Redesigning a minibinder against a carboxymuconolactone decarboxylase-like protein

The target, a carboxymuconolactone decarboxylase-like domain-containing protein from Alphaproteobacteria: MVAVDLGRYILKFSYGDVFSTPGLDIKSRELASVAALTARGTMAHEMPLKVHVQGALNTGATRQEVSEAILHMLPYAGFSRVQSAMALAGEVFSQQ

The starting binder, 87 residues long: DDDIKEIEIYIGGADSKDIKVKDDDEGGEDSERTRRRLVSLLYYVFSVGLLKNSEDNKELLKYLLNGNLTFDEMVDIILDHYGDIPI

The site was mostly helical. The binder's second helix lay across target residues from Leu11, Tyr15 and Asp17 to Val51, Gln54 and Asn58, while its fourth helix and tail met the stretch from target Gly7 to Lys12. All structures and outcomes here came from computer models, and experiments might tell a different story. Each round mutated the best design so far, called the reference, and was compared with it.

Round 1 put valine in place of Tyr44 and phenylalanine in place of Leu51, both in the second helix. The tyrosine had rested on target Leu11, Tyr15 and Val51, and the leucine on target Met47, Lys50, Val51, Gln54 and Val92. Predicted binding was about the same, and the reference stayed. Val44 kept Leu11 and Tyr15, while Phe51 kept Lys50, Val51 and Gln54. New contacts elsewhere, including a hydrogen bond from binder Tyr43 to target Glu30, may have offset the lost packing.

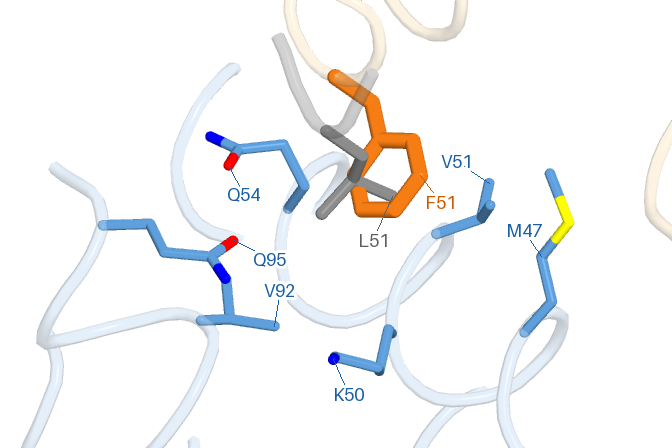
Phenylalanine in place of Leu51 near target Met47, Lys50, Val51 and Gln54, with the old side chain gray, the new one orange and target residues blue. The close-ups each come from a single predicted structure, whose polar contacts are dashed; the discussion ignores those that don't recur across predictions.

Round 2 tried histidine in place of Arg33, which formed a salt bridge from the second helix to target Asp17. The mutation was predicted to be harmless, but was not adopted. Histidine only grazed target Gly16 and Ser20. The lost bridge was perhaps dispensable because binder Arg37 also paired with Asp17.

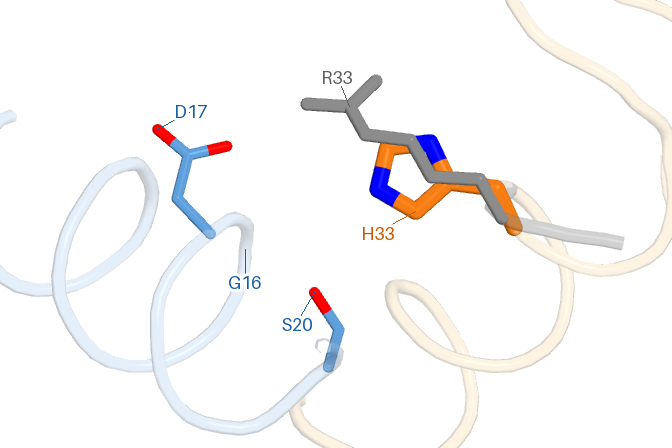
Histidine in place of Arg33, with target Gly16, Asp17 and Ser20.

In the fourth helix, Leu79 lay against target Gly7 and Arg8, and round 3 made it phenylalanine. Predicted affinity was essentially unchanged, as was the reference. The ring touched the same residues, and the salt bridge from binder Asp72 to target Lys12 disappeared. The extra bulk apparently found nothing more to grip.

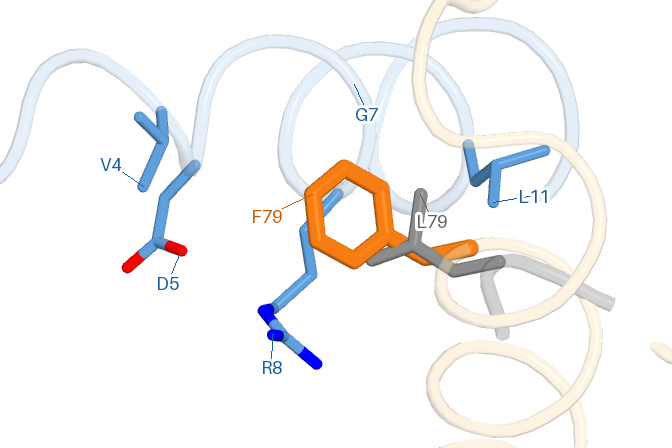
Phenylalanine in place of Leu79, with target Gly7, Arg8 and Leu11.

Round 4 placed glutamine at Leu50, a second-helix residue leaning on target Gln54. Predicted binding was stronger, and this design became the reference. Gln50 still lay against Gln54 and added a hydrogen bond to target Asn58. A longer, flexible side chain plausibly suited these polar neighbors better than leucine, though the hydrogen bond need not have been the cause.

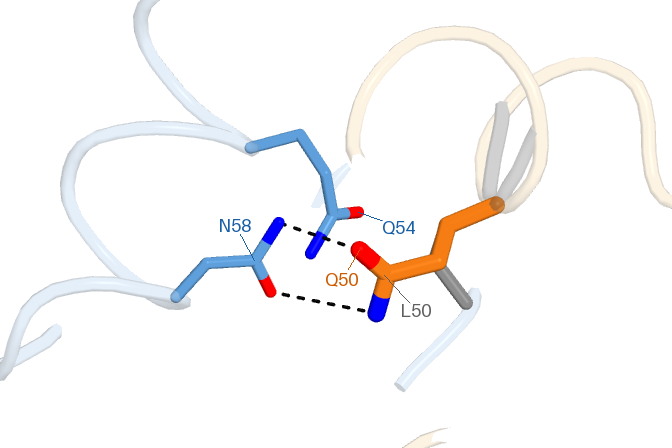
Glutamine in place of Leu50, with target Gln54 and Asn58.

Round 5 combined arginine in place of Ile19, a loop residue with no lasting target contact, and valine in place of Ile87, which touched target Ile10 and hydrogen-bonded through its backbone to target Arg40. The pair ranked level with the reference and was set aside. Arg19 also stayed clear of the target, and Val87 preserved both interactions, as might be expected when a backbone does the bonding and the side chain stays hydrophobic.

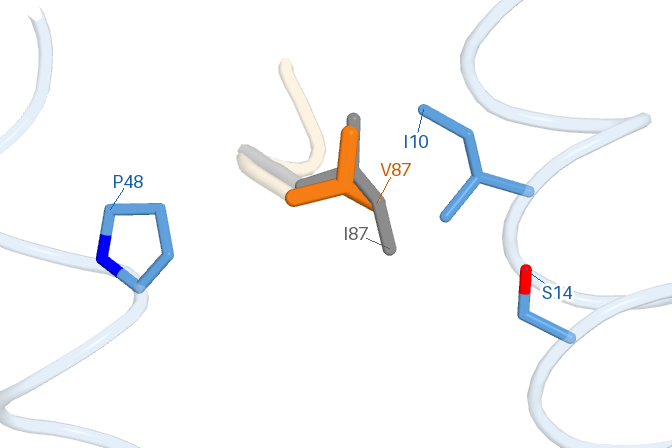
Valine in place of Ile87, with target Ile10, Ser14 and Pro48.

In round 6, alanine took the place of Ser40, which hydrogen-bonded from the second helix to the backbone of target Tyr15. The result was expected to be a weaker binder and was dropped. Alanine packed against Tyr15 but had no hydroxyl to offer, and in this setting the packing seemingly did not repay the lost bond.

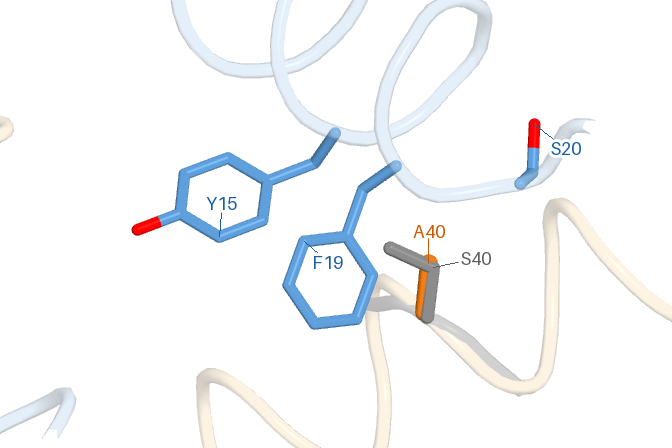
Alanine in place of Ser40, with target Tyr15, Phe19 and Ser20.

Round 7 moved to the tail, with proline in place of Ile85, which sat on target Gly7, Ile10 and Leu11. Predicted affinity was higher, so the proline joined Gln50 in the reference. It kept the same partners, while binder Asp84 gained contact with target Gly7 and binder Pro86 with target Met47. Proline restricts the backbone, and may have held the tail in a shape that fitted this nonpolar surface.

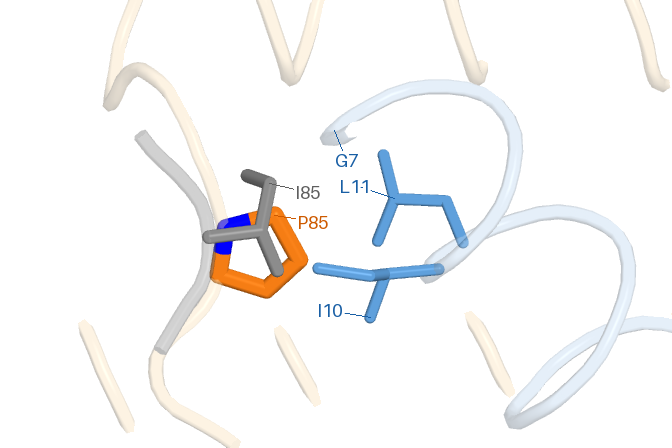
Proline in place of Ile85, with target Gly7, Ile10 and Leu11.

Round 8 put asparagine in place of Tyr43 and histidine in place of Tyr44. The first ring had covered target Ile26, Asn58 and Thr59, and the second target Leu11, Tyr15 and Val51. The design ranked lower and was discarded. Asn43 hydrogen-bonded to target Glu30, Asn58 and the Gly55 backbone, and His44 to Tyr15, but contact with Ile26, Leu11 and Val51 was gone. Polar bonds probably made a poor trade for hydrophobic packing, although neither mutation could be blamed alone.

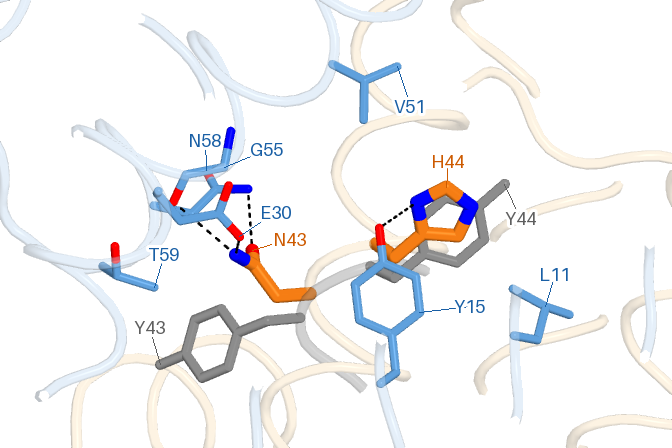
Asparagine and histidine in place of Tyr43 and Tyr44, with target Leu11, Tyr15, Glu30, Val51 and Asn58.

Round 9 tested phenylalanine in place of Tyr43, removing only the hydroxyl from the ring beside target Ile26, Asn58 and Thr59. This was predicted to be harmful, and tyrosine stayed. Phe43 kept those partners and added target Glu30 and Gly55, so its own contacts did not explain the result. Binder Arg37 and Ser47 lost their hydrogen bonds to the target backbone, which suggested a small shift of the helix.

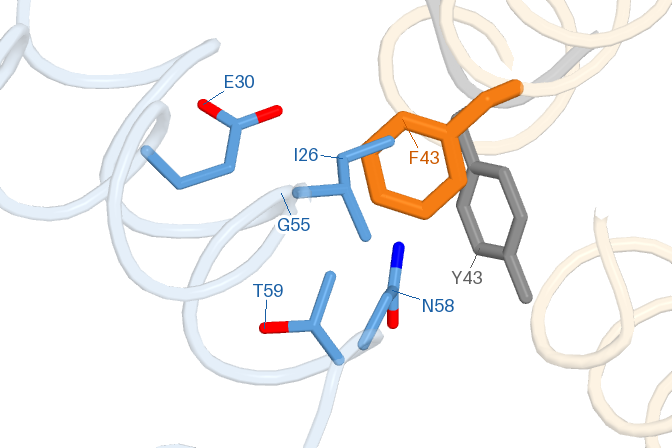
Phenylalanine in place of Tyr43, with target Ile26, Glu30, Gly55, Asn58 and Thr59.

Round 10 paired leucine in place of Ser47 with methionine in place of Leu79. The serine, in the second helix, had touched target Gln54 and hydrogen-bonded to Asn58 and the Gly55 backbone; Leu79 had rested on target Gly7, Arg8 and Leu11. Predicted binding was much weaker, and both were rejected. Met79 kept the same neighbors, while Leu47 pressed on target Val51, Gln54 and Gly55 with no hydrogen bonds. Crowding at 47 was a plausible cause, but the pair did not isolate it.

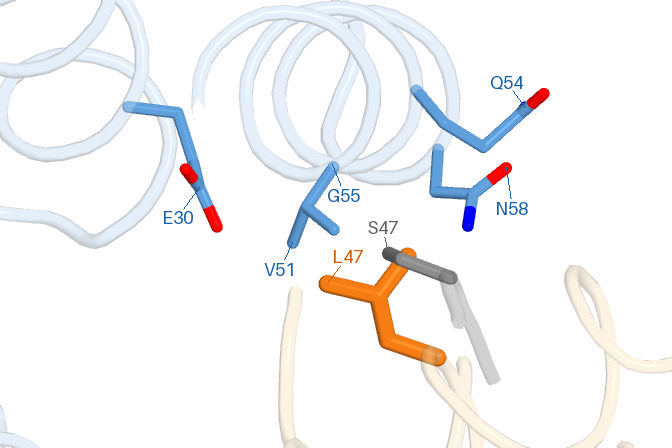
Leucine in place of Ser47, with target Val51, Gln54, Gly55 and Asn58.

Round 11 introduced isoleucine in place of both Leu51, nestled among target Met47, Lys50, Val51, Gln54 and Val92, and Pro86, on target Met47 and Pro48. This design ranked far lower and went no further. Ile51 reached only Val51. Ile86 kept the proline's partners and added target Val51 and a backbone hydrogen bond to Tyr15. Isoleucine's branching near the backbone may have shortened the reach at 51, or the tail may have missed proline's stiffness.

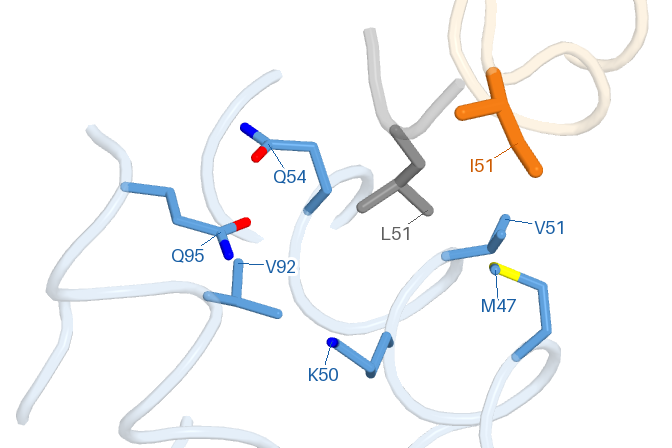
Isoleucine in place of Leu51, with target Met47, Lys50, Val51, Gln54 and Val92.

In round 12, phenylalanine replaced Lys52, a second-helix residue by then without a stable target contact, and aspartate replaced Pro85, on target Gly7, Ile10 and Leu11. Predicted affinity was much lower, so the reference held. Phe52 reached target Met47, but Asp85 lost hold of the target. A charge likely suited that hydrophobic patch poorly, though the phenylalanine could also have contributed.

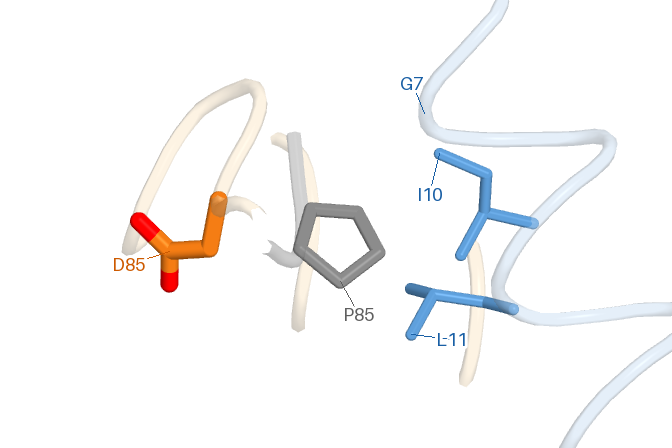
Aspartate in place of Pro85, with target Gly7, Ile10 and Leu11.

Round 13 put alanine in place of both Ser40, bonded to the backbone of target Tyr15, and Ser47, which touched target Gln54 and bonded to Gly55 and Asn58. The design was expected to be a stronger binder and became the reference. Ala40 packed against target Tyr15 and Phe19, and Ala47 against Gln54. Alanine favors helices and is easier to bury than serine, which may have outweighed the lost hydrogen bonds. Since Ala40 alone had ranked lower, the gain probably depended on Ala47 or on the intervening Pro85, but Ala47 was never tested alone.

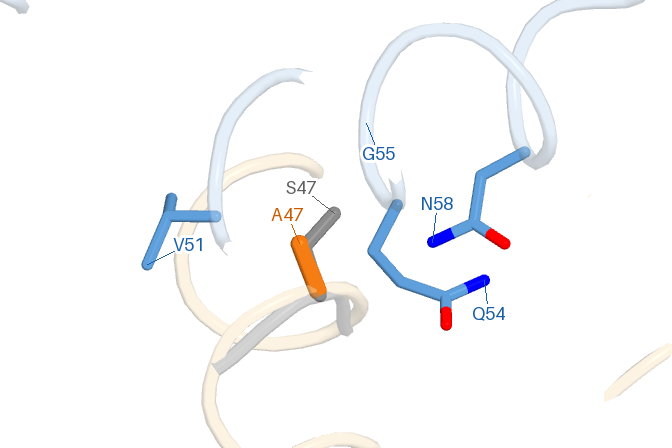
Alanine in place of Ser47, with target Val51, Gln54, Gly55 and Asn58.

Round 14 tried methionine in place of Tyr44, still resting on target Leu11, Tyr15 and Val51. Predicted binding was weaker, and the tyrosine was retained. Met44 touched only Tyr15. Like the earlier histidine, and unlike the valine, it gave up Leu11, hinting that this contact mattered more than an aromatic ring as such.

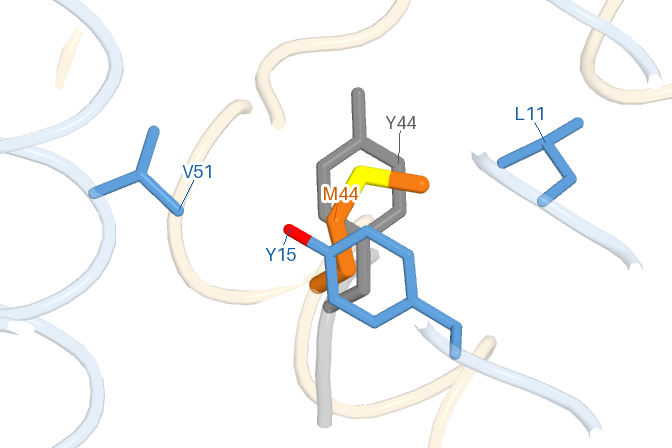
Methionine in place of Tyr44, with target Leu11, Tyr15 and Val51.

Round 15 put methionine in place of Gln50, which now hydrogen-bonded to target Gln54 and Asn58. Predicted affinity hardly moved, and glutamine stayed. Met50 lay against Gln54 without either bond. Glutamine's edge over leucine therefore seemed to owe more to length and flexibility, which methionine shares, than to hydrogen bonding.

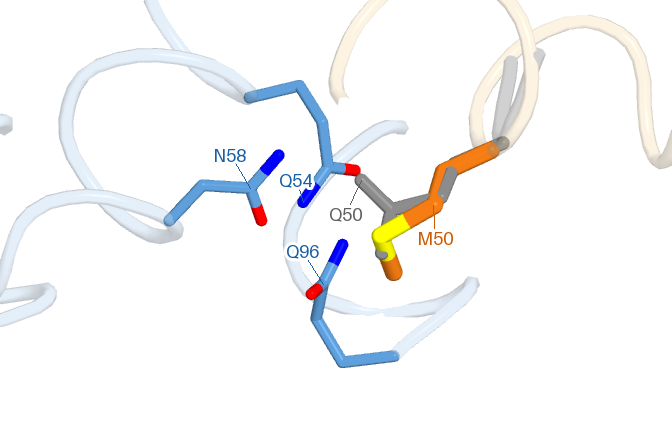
Methionine in place of Gln50, with target Gln54 and Asn58.

Round 16 tested histidine in place of Val75, which faced target Leu11 and Lys12 from the fourth helix. The mutation was predicted to be harmful and was not kept. Histidine touched the same residues, but binder Leu41 lost Leu11 and binder Phe71 lost Lys12. The larger, more polar ring may have disturbed its neighbors' packing.

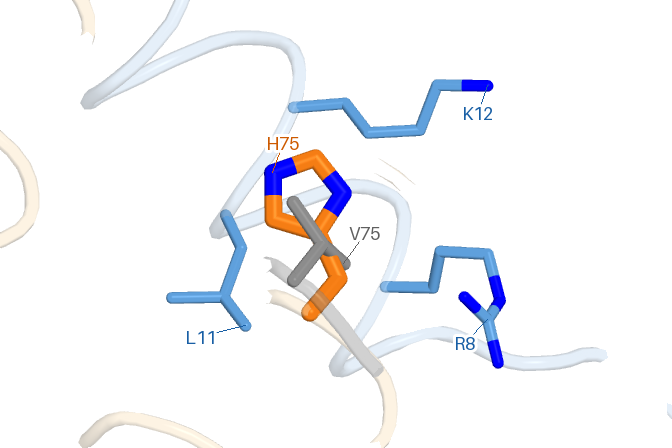
Histidine in place of Val75, with target Arg8, Leu11 and Lys12.

Round 17 placed tyrosine at Ala47, whose methyl group touched target Gln54. The design was expected to be a much weaker binder, and alanine remained. Tyr47 lay on target Val51, Gln54 and Gly55 and hydrogen-bonded to the Val51 backbone, while binder Tyr44 lost Val51 and binder Gln50 lost its bond to Gln54. Together with the earlier leucine, this suggested too little room for a large side chain where the helices met.

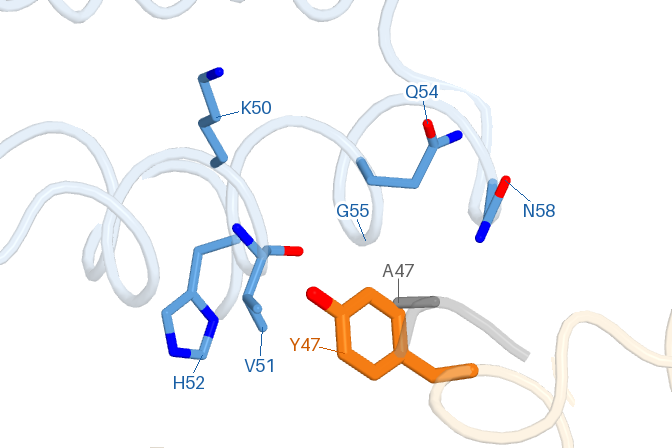
Tyrosine in place of Ala47, with target Val51, Gln54, Gly55 and Asn58.

The best design was the one from round 13, carrying Ala40, Ala47, Gln50 and Pro85. It ranked far higher than the start, and its interface was predicted with confidence.

Its sequence: DDDIKEIEIYIGGADSKDIKVKDDDEGGEDSERTRRRLVALLYYVFAVGQLKNSEDNKELLKYLLNGNLTFDEMVDIILDHYGDPPI

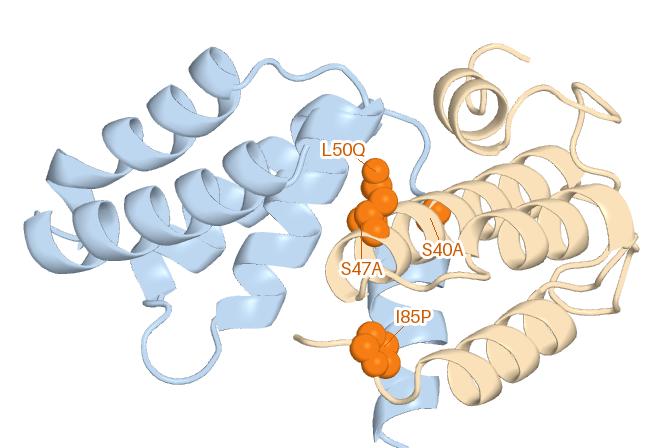
The final complex, with the target pale blue, the binder pale orange and the side chains that differ from the start as orange spheres.

For this target, the predictions favored a hydrophobic center: binder Leu41, Tyr44, Val75, Ile78 and Leu79 around target Leu11, Tyr43 over target Ile26, and Leu51 reaching target Met47 and Val92. They favored a small residue at 47, opposite target Gln54 and Gly55, with alanine at 40 helpful only in combination. Position 50 did best with a long, flexible side chain, and the tail with proline at 85, followed by Pro86. Salt bridges to target Arg8, Lys12 and Asp17 lined the edge, though the one from binder Arg33 appeared dispensable.

The predictions argued against bulk at 47, histidine at 75, replacing Tyr43 and giving up the contact between position 44 and target Leu11. Less certainly, because these came in paired mutations, they disfavored a charge at 85 and isoleucine at 51 or 86. Overall, they favored close fit above added hydrogen bonds.